We began with an antibody Fv, a paired heavy and light variable domain, set against a heavy-metal-associated domain-containing protein from Aureivirga.

The target sequence: MKIQYFFILIFASLFFSCQSKETKPKETIKTEKQQTGIVQKTYKLDQFKQSCCIKIVDYSLKKIDGLEKIEADVKNQTLSVWYDSSKCDEAKIQEAINKTPYKIVK

The starting design: VH: EVKLHQSGAELVNPGASVKISCKAPGYDSRWTFIEWVKQRPGHGLEWIGEIWTGNGKTNYNEKFKDKATFTADTSSNTAYMQLSSLTSDDSAVYYCAKDNMRYWGQGTTVTVSS VL: DIELTQSPSSMYASLGERVTITCKASQDVMIYLNWFQQKPGKSPKTLIYHSDNLQDGVPSRFSGSGSGQDYSLIISSLEFEDMGIYYCLQIYDDPLTFGGGTKLELK

Predicted complex (target, then binder):
Amino acid sequence: MKIQYFFILIFASLFFSCQSKETKPKETIKTEKQQTGIVQKTYKLDQFKQSCCIKIVDYSLKKIDGLEKIEADVKNQTLSVWYDSSKCDEAKIQEAINKTPYKIVK
Amino acid sequence: EVKLHQSGAELVNPGASVKISCKAPGYDSRWTFIEWVKQRPGHGLEWIGEIWTGNGKTNYNEKFKDKATFTADTSSNTAYMQLSSLTSDDSAVYYCAKDNMRYWGQGTTVTVSS
Amino acid sequence: DIELTQSPSSMYASLGERVTITCKASQDVMIYLNWFQQKPGKSPKTLIYHSDNLQDGVPSRFSGSGSGQDYSLIISSLEFEDMGIYYCLQIYDDPLTFGGGTKLELK
Repeated sequence: MKIQYFFILIFASLFFSCQSKETKPKETIKTEKQQTGIVQKTYKLDQFKQSCCIKIVDYSLKKIDGLEKIEADVKNQTLSVWYDSSKCDEAKIQEAINKTPYKIVK
Repeated sequence: EVKLHQSGAELVNPGASVKISCKAPGYDSRWTFIEWVKQRPGHGLEWIGEIWTGNGKTNYNEKFKDKATFTADTSSNTAYMQLSSLTSDDSAVYYCAKDNMRYWGQGTTVTVSS
Repeated sequence: DIELTQSPSSMYASLGERVTITCKASQDVMIYLNWFQQKPGKSPKTLIYHSDNLQDGVPSRFSGSGSGQDYSLIISSLEFEDMGIYYCLQIYDDPLTFGGGTKLELK
């Protein structure tokens, strides 16, 4: 009986102790499209000062399935996005923004 | 293909106002910018400004900020431009456009009588 | 404001000829330049967006190129229906601004 509990604890520990940055290894957890929900993120974008900037970033984001809404505040140089985490992830959104002249800062 | 439909031609007196409509049926309600453009002979094309229809935010060319007023009705997918205090310089063809001017309306001719 | 200078202001060309129209911006527009055609009495029709992307439904004889301040519209083999006025438009900086146009006429 004591040995069973010891092995269970070790397996649980080993399962969580290996997190590599390398990775798309979170595929079991992070690629599971069973999770749904609208996530909001806000980015500060370099030189994001005018209405034309919004439209350029919007065009880059339009093709992302699961992106529901954007809002922008060019006075503060911020862009907020709302997305369905079951359809897309934040990395795709960040990549699309960073293809424009208006790079994410910080 | 995306089609923008504008209201018909206007013949108006000096000092009056007109309101031009631009209907963009049935697409991309997530966020839409409607651009407004003036065209007259000898002056080329001029950007008047835009409205972000989802939140009503407007952005005007400084040249037109005291001339044009944008509104939108998201329930009918229709944007509006009102031109006020009309003079002969306001006689032109006015276009609406969408998606960074990739799609254009058919134009609305405004003629301010002399 | 960003000034767009088109060249030539007008030209004559023959059917099947390769036509090049240029647009020079007074400052870098970072590829955010569009081309559109307008026929007499008609509304504008977008041909090329973001320097080199062909708009849907536009014949493949149209192409665009350029970056920075220097952009070109190319018609590889002129067709009868290509008569009209061609405009460039920058969408990089407010206010949005247009070129003066290039009138293309058949010889």

Residues are numbered sequentially along each chain, and those not marked heavy or light are the target's. All structures and outcomes here were computed, and none was measured.

The Fv sat across a target helix and its neighboring strand. Heavy W31, F33 and W52 covered a patch around I54 and I70, while heavy E35 and E50 formed salt bridges with K55. The light chain reached Y59 and P101 and met the start of the helix at Q50. Each round edited the best design so far, which we'll call the parent sequence.

## Round 1: Heavy 28, light 93

We started with heavy D28L/light D93G. Heavy D28 had no steady target contact, and light D93 hydrogen-bonded to Q50. Predicted binding by this variant trailed that of the parent sequence.

The leucine found no lasting partner, the glycine only grazed Q50 and C52, and heavy R30 lost its hold on the L67 backbone and E68. Either edit could have been responsible.

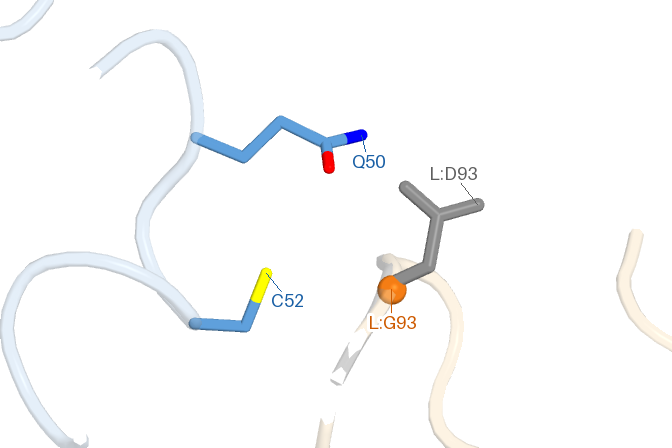
Light D93G near Q50 and C52, with the old side chain gray, the new one orange and target residues blue. Throughout, dashed lines are the polar contacts of just the one model drawn; the description keeps to bonds found in a majority of the models.

## Round 2: Heavy 100, light 92

Next came heavy N100Q/light Y92F. Heavy N100 rested against K55, while light Y92 brushed C52, I56, P101 and Y102. In terms of predicted binding, this was an improvement, and both edits were kept.

The longer glutamine lay against Y59, and the phenylalanine against P101. Heavy D99 and R102 also engaged Y59, although light Y49 lost its hydrogen bond there. Fuller coverage of that tyrosine may have helped, but neither edit was tested alone.

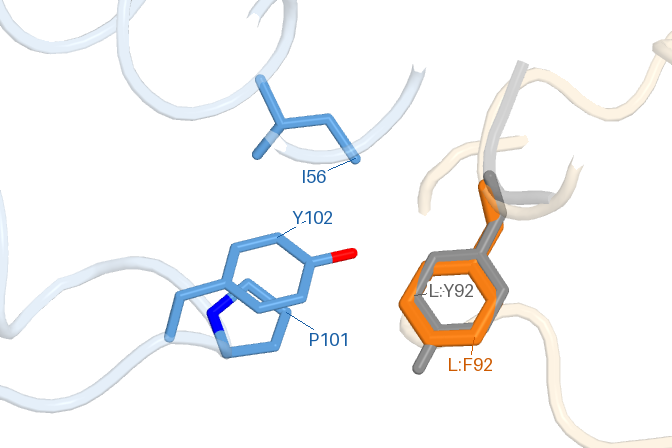
Light Y92F beside I56, P101 and Y102.

## Round 3: Light 91 and 92

Then we had light I91L/F92A. Light I91 skimmed C52 and I56, and light F92 leaned on P101. The resulting complex was predicted to bind more tightly, so it became the parent sequence.

Both new residues made only glancing contact, yet heavy W52 and N55 regained contact with E71. Perhaps the reshaped light loop let the Fv settle differently. A ring at light 92 appeared dispensable.

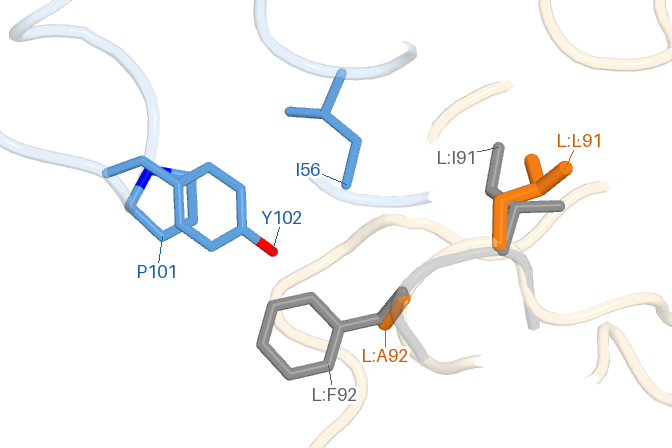
Light I91L/F92A with I56, P101 and Y102.

## Round 4: Heavy 33

Heavy F33I replaced a ring lying across I54, K55 and D58. The predicted binding outlook was strongly negative.

Isoleucine reached only K55, and heavy W52 came away from I70, E71 and A72. Both side chains are hydrophobic, so shape probably mattered: the flat ring could span the helix and perhaps support the tryptophan.

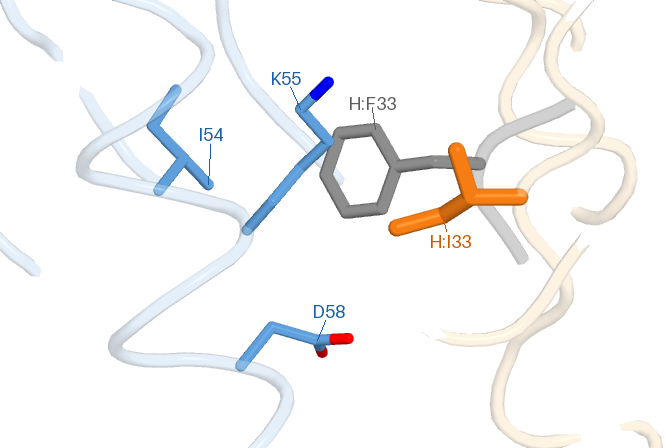
Heavy F33I against I54, K55 and D58.

## Round 5: Heavy 50, light 94

Heavy E50Q/light D94N turned two acids into amides. Heavy E50 paired with K55 and hydrogen-bonded to S51. Light D94 sat against Q50 and C52, hydrogen-bonding to Q50 and the S51 backbone. These edits greatly weakened predicted binding.

The variant could not be placed reliably on the target. Since the shapes hardly changed, lost negative charge was the likely cause, at one site or both.

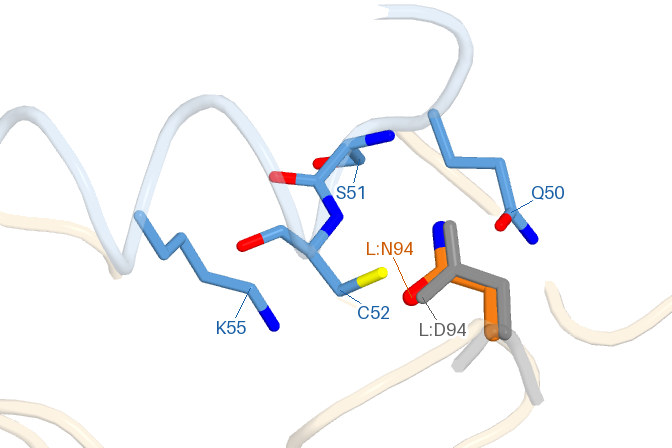
Light D94N, overlaid on the parent sequence's pose, near Q50, S51, C52 and K55.

## Round 6: Heavy 59, light 94

With heavy N59H/light D94L, the edits fell on an asparagine touching S51 and that same aspartate at Q50, S51 and C52. Modelled binding fell far behind that of the parent sequence.

Histidine added a hydrogen bond to S51, but leucine kept only the C52 contact, and heavy W52, N55 and K57 let go of E71. An aspartate suits the exposed backbone amides at the start of a helix, and a leucine side chain cannot bond to them. That may explain part of the loss.

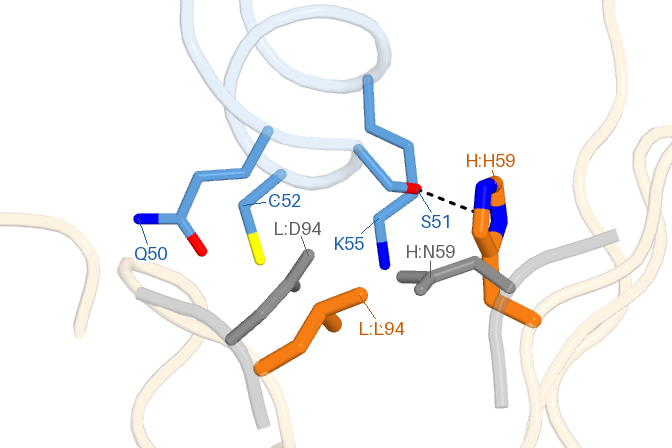
Light D94L and heavy N59H around Q50, S51, C52 and K55.

## Round 7: Heavy 99, light 32

Now consider heavy D99V/light Y32V. Heavy D99 touched Y59 and formed a salt bridge with K62, while light Y32 lay on I56 and P101. For predicted binding, this was a large step backward.

No dependable pose emerged. Small valines could presumably replace neither the charge nor the broad ring, though we couldn't separate those costs.

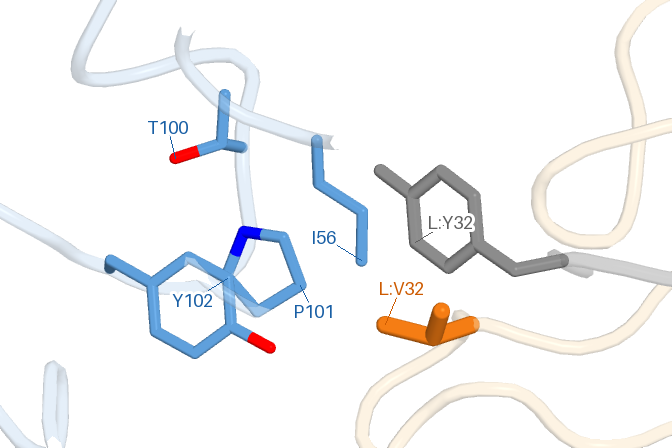
Light Y32V near I56, T100, P101 and Y102.

## Round 8: Light 32

Light Y32M changed only that tyrosine on I56 and P101. The complex was predicted to bind far less tightly than the parent sequence's.

Again the pose was uncertain. Methionine is hydrophobic but flexible, so this suggested that the site wanted the tyrosine's rigid, flat face.

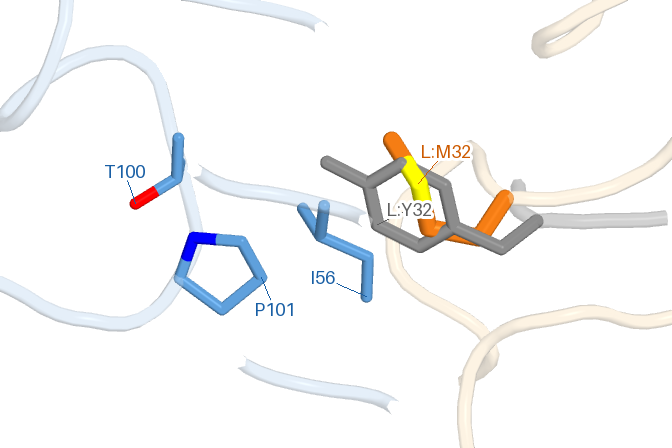
Light Y32M beside I56, T100 and P101.

## Round 9: Light 91

Light L91Y put a ring where leucine had just brushed C52 and I56. The computed outlook for binding was sharply negative.

Tyrosine made no closer contact. Heavy R30 and W31 gained hydrogen bonds, but heavy F33 left D58, and heavy N55 and K57 lost their bonds to E71. The added bulk may have disturbed the Fv's seating from a distance.

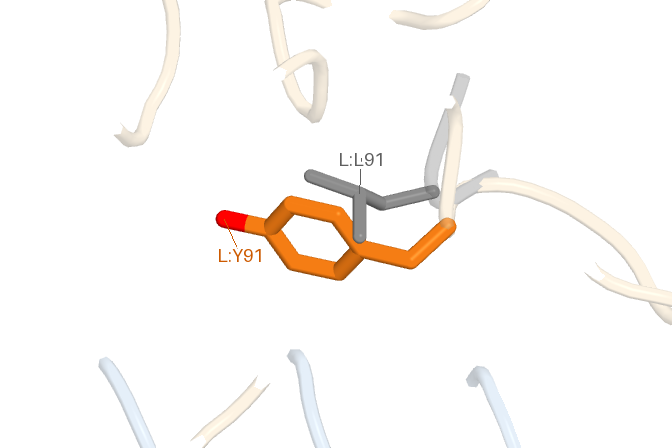
Light L91Y, with no target residue near enough to draw.

## Round 10: Heavy 57, light 32

We moved on to heavy K57V/light Y32W. Heavy K57 formed a salt bridge with E71 and a hydrogen bond to the A72 backbone, and light Y32 covered I56 and P101. The pair severely weakened modelled binding.

Valine made no steady contact, tryptophan kept I56 but missed P101, and heavy D99 and Q100 slipped off Y59. A bigger ring apparently fitted differently, though losing the lysine may have cost as much.

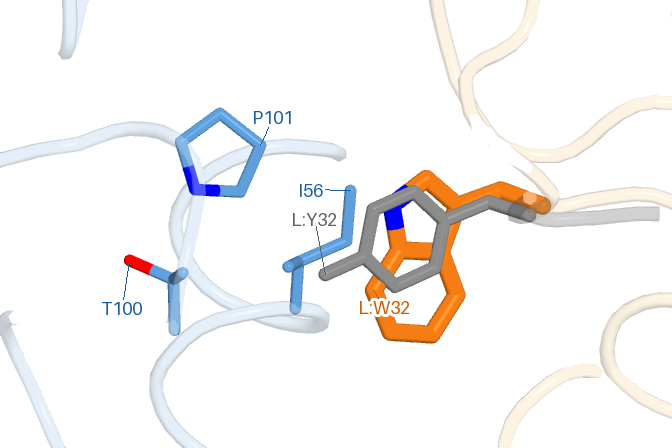
Light Y32W with I56, T100 and P101.

## Round 11: Heavy 57, light 32

Heavy K57Q/light Y32R revisited the lysine at E71 and A72 and the tyrosine at I56 and P101. Predicted binding lagged far behind that of the parent sequence.

There was no trustworthy pose to inspect. Glutamine cannot form a salt bridge, and arginine brought charge to a nonpolar patch, so either might have been at fault.

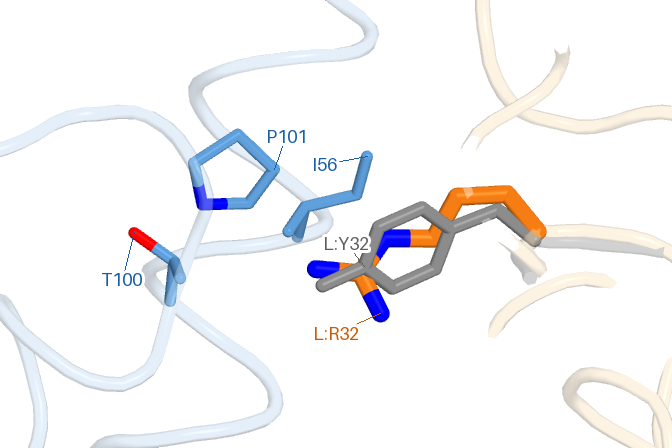
Light Y32R, overlaid on the parent sequence's pose, near I56, T100 and P101.

## Round 12: Heavy 33, light 93

In heavy F33N/light D93E, the old phenylalanine spanned I54, K55 and D58, while the aspartate by now only grazed Q50 and C52. In predicted binding, this was a step backward.

The glutamate stayed peripheral, and the asparagine touched only K55. The pose shifted, with heavy W52 trading I54 and I70 for D58. As in round 4, removing the ring seemed to unseat the tryptophan, though the contacts didn't explain the milder penalty.

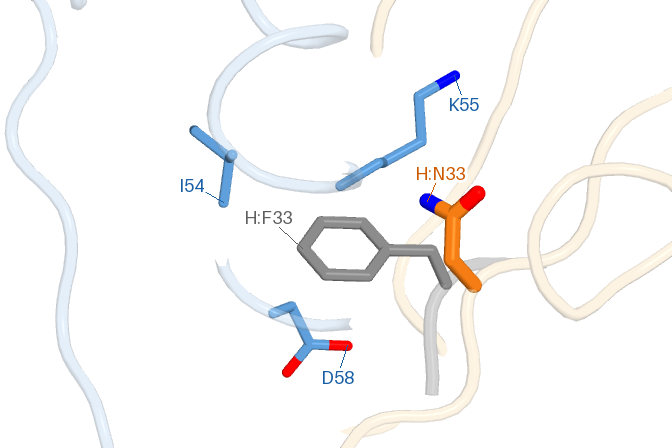
Heavy F33N against I54, K55 and D58.

## Round 13: Light 93 and 94

Light D93G/D94Y replaced adjacent aspartates, the first skimming Q50 and C52, the second bonded to Q50 and S51. This complex was expected to bind much less tightly.

Its placement was unresolved. Tyrosine probably could not stand in for aspartate at the helix tip, and glycine may also have loosened the loop.

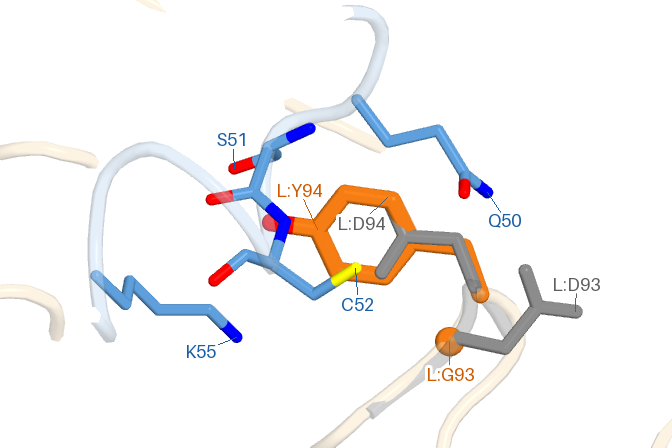
Light D93G/D94Y, overlaid on the parent sequence's pose, near Q50, S51, C52 and K55.

## Round 14: Heavy 50

Heavy E50D shortened the acid that paired with K55 and hydrogen-bonded to S51. The predicted binding outlook was positive, and the edit joined the parent sequence.

Aspartate kept the salt bridge, heavy N59 took over bonding to S51, and heavy E35 came to rest against K55. Heavy W52 did lose A72. The shorter side chain likely let the lysine nestle between both acids.

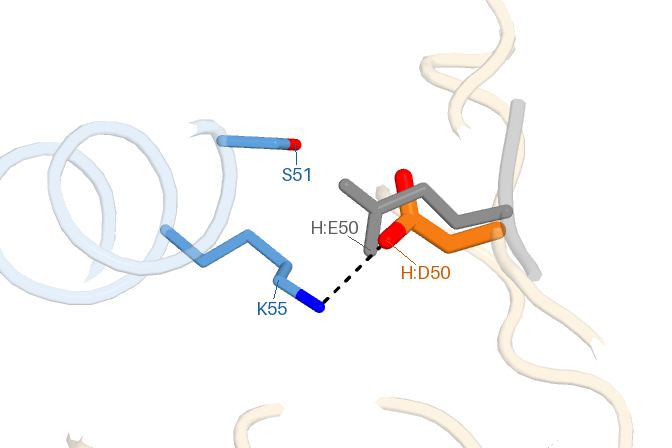
Heavy E50D beside S51 and K55.

## Round 15: Heavy 52 and 57

Heavy W52I/K57Y changed the tryptophan on I54 and I70 and the lysine holding E71 and A72. Together they weakened predicted binding.

Neither replacement kept a steady contact. Isoleucine was probably too small to cover the hydrophobic patch, and tyrosine had no positive charge to offer E71.

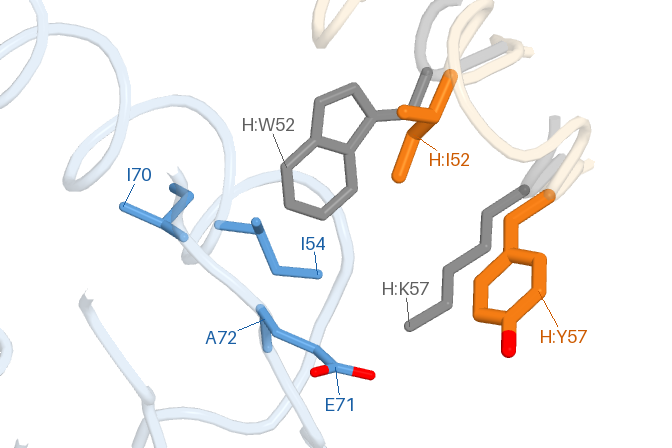
Heavy W52I/K57Y facing I54, I70, E71 and A72.

## Round 16: Light 94

Light D94L now came alone, replacing an aspartate that hydrogen-bonded to Q50 and the backbones of S51 and C52. Its computed binding trailed that of the parent sequence.

Leucine touched C52 but made none of those bonds, and heavy W31 lost K69 and I70. This isolated a cost at light 94, most likely from leaving the helix tip without a polar partner.

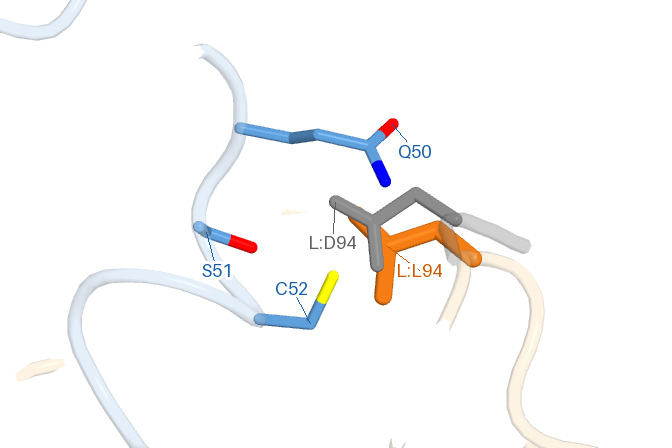
Light D94L at Q50, S51 and C52.

## Round 17: Heavy 50, light 94

Heavy D50Q/light D94Y replaced the aspartate paired with K55 and the one bonded to Q50, S51 and C52. For predicted binding, it was a major setback.

No convincing pose was found. As in round 5, both charges had gone, which again suggested that this end of the helix wanted acidic partners.

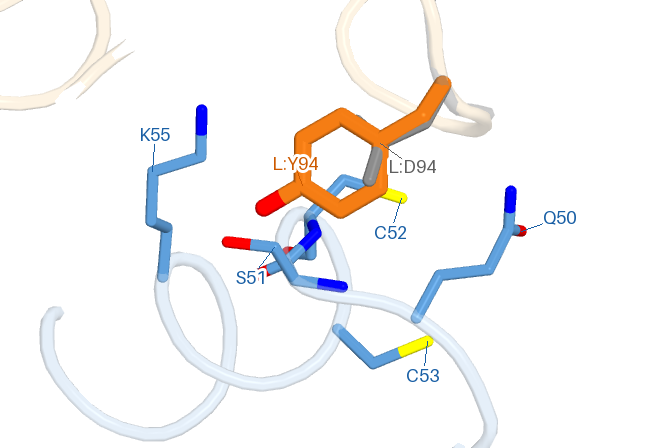
Light D94Y, overlaid on the parent sequence's pose, near Q50, S51, C52, C53 and K55.

## What the target wanted

The best design was the one from round 14, carrying heavy E50D/N100Q and light I91L/Y92A. It had a confidently modelled interface and was predicted to bind far better than the start.

Its sequence: VH: EVKLHQSGAELVNPGASVKISCKAPGYDSRWTFIEWVKQRPGHGLEWIGDIWTGNGKTNYNEKFKDKATFTADTSSNTAYMQLSSLTSDDSAVYYCAKDQMRYWGQGTTVTVSS VL: DIELTQSPSSMYASLGERVTITCKASQDVMIYLNWFQQKPGKSPKTLIYHSDNLQDGVPSRFSGSGSGQDYSLIISSLEFEDMGIYYCLQLADDPLTFGGGTKLELK

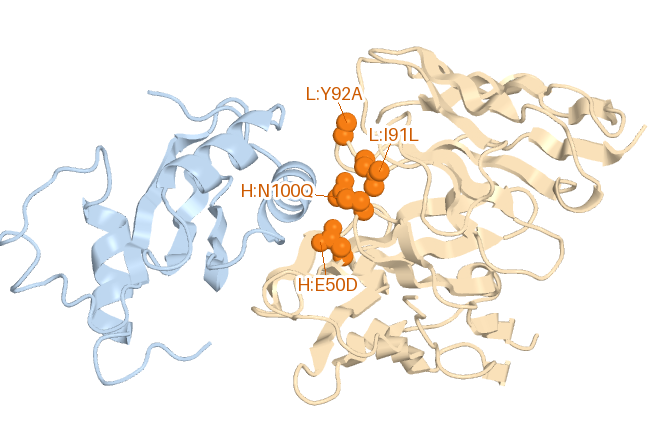
The final complex, with the target pale blue, the binder pale orange and side chains differing from the start as orange spheres.

The predictions favored acids around the start of the helix: heavy E35 and a short aspartate at heavy 50 for K55, and light D94 for the backbone near S51. They favored flat rings on the nonpolar patches, with heavy F33 across I54 and K55, and light Y32 on I56 and P101.

Heavy W52 on I54 and I70, heavy K57 at E71 and heavy D99 at K62 also looked worth keeping, as did glutamine at heavy 100 against Y59, although these were only changed alongside other edits. Light 91 and 92 did well with leucine and alanine.

The changes to avoid, by these predictions, were neutralizing the acids at heavy 50 and light 94, exchanging the rings for other hydrophobic shapes, and crowding light 91.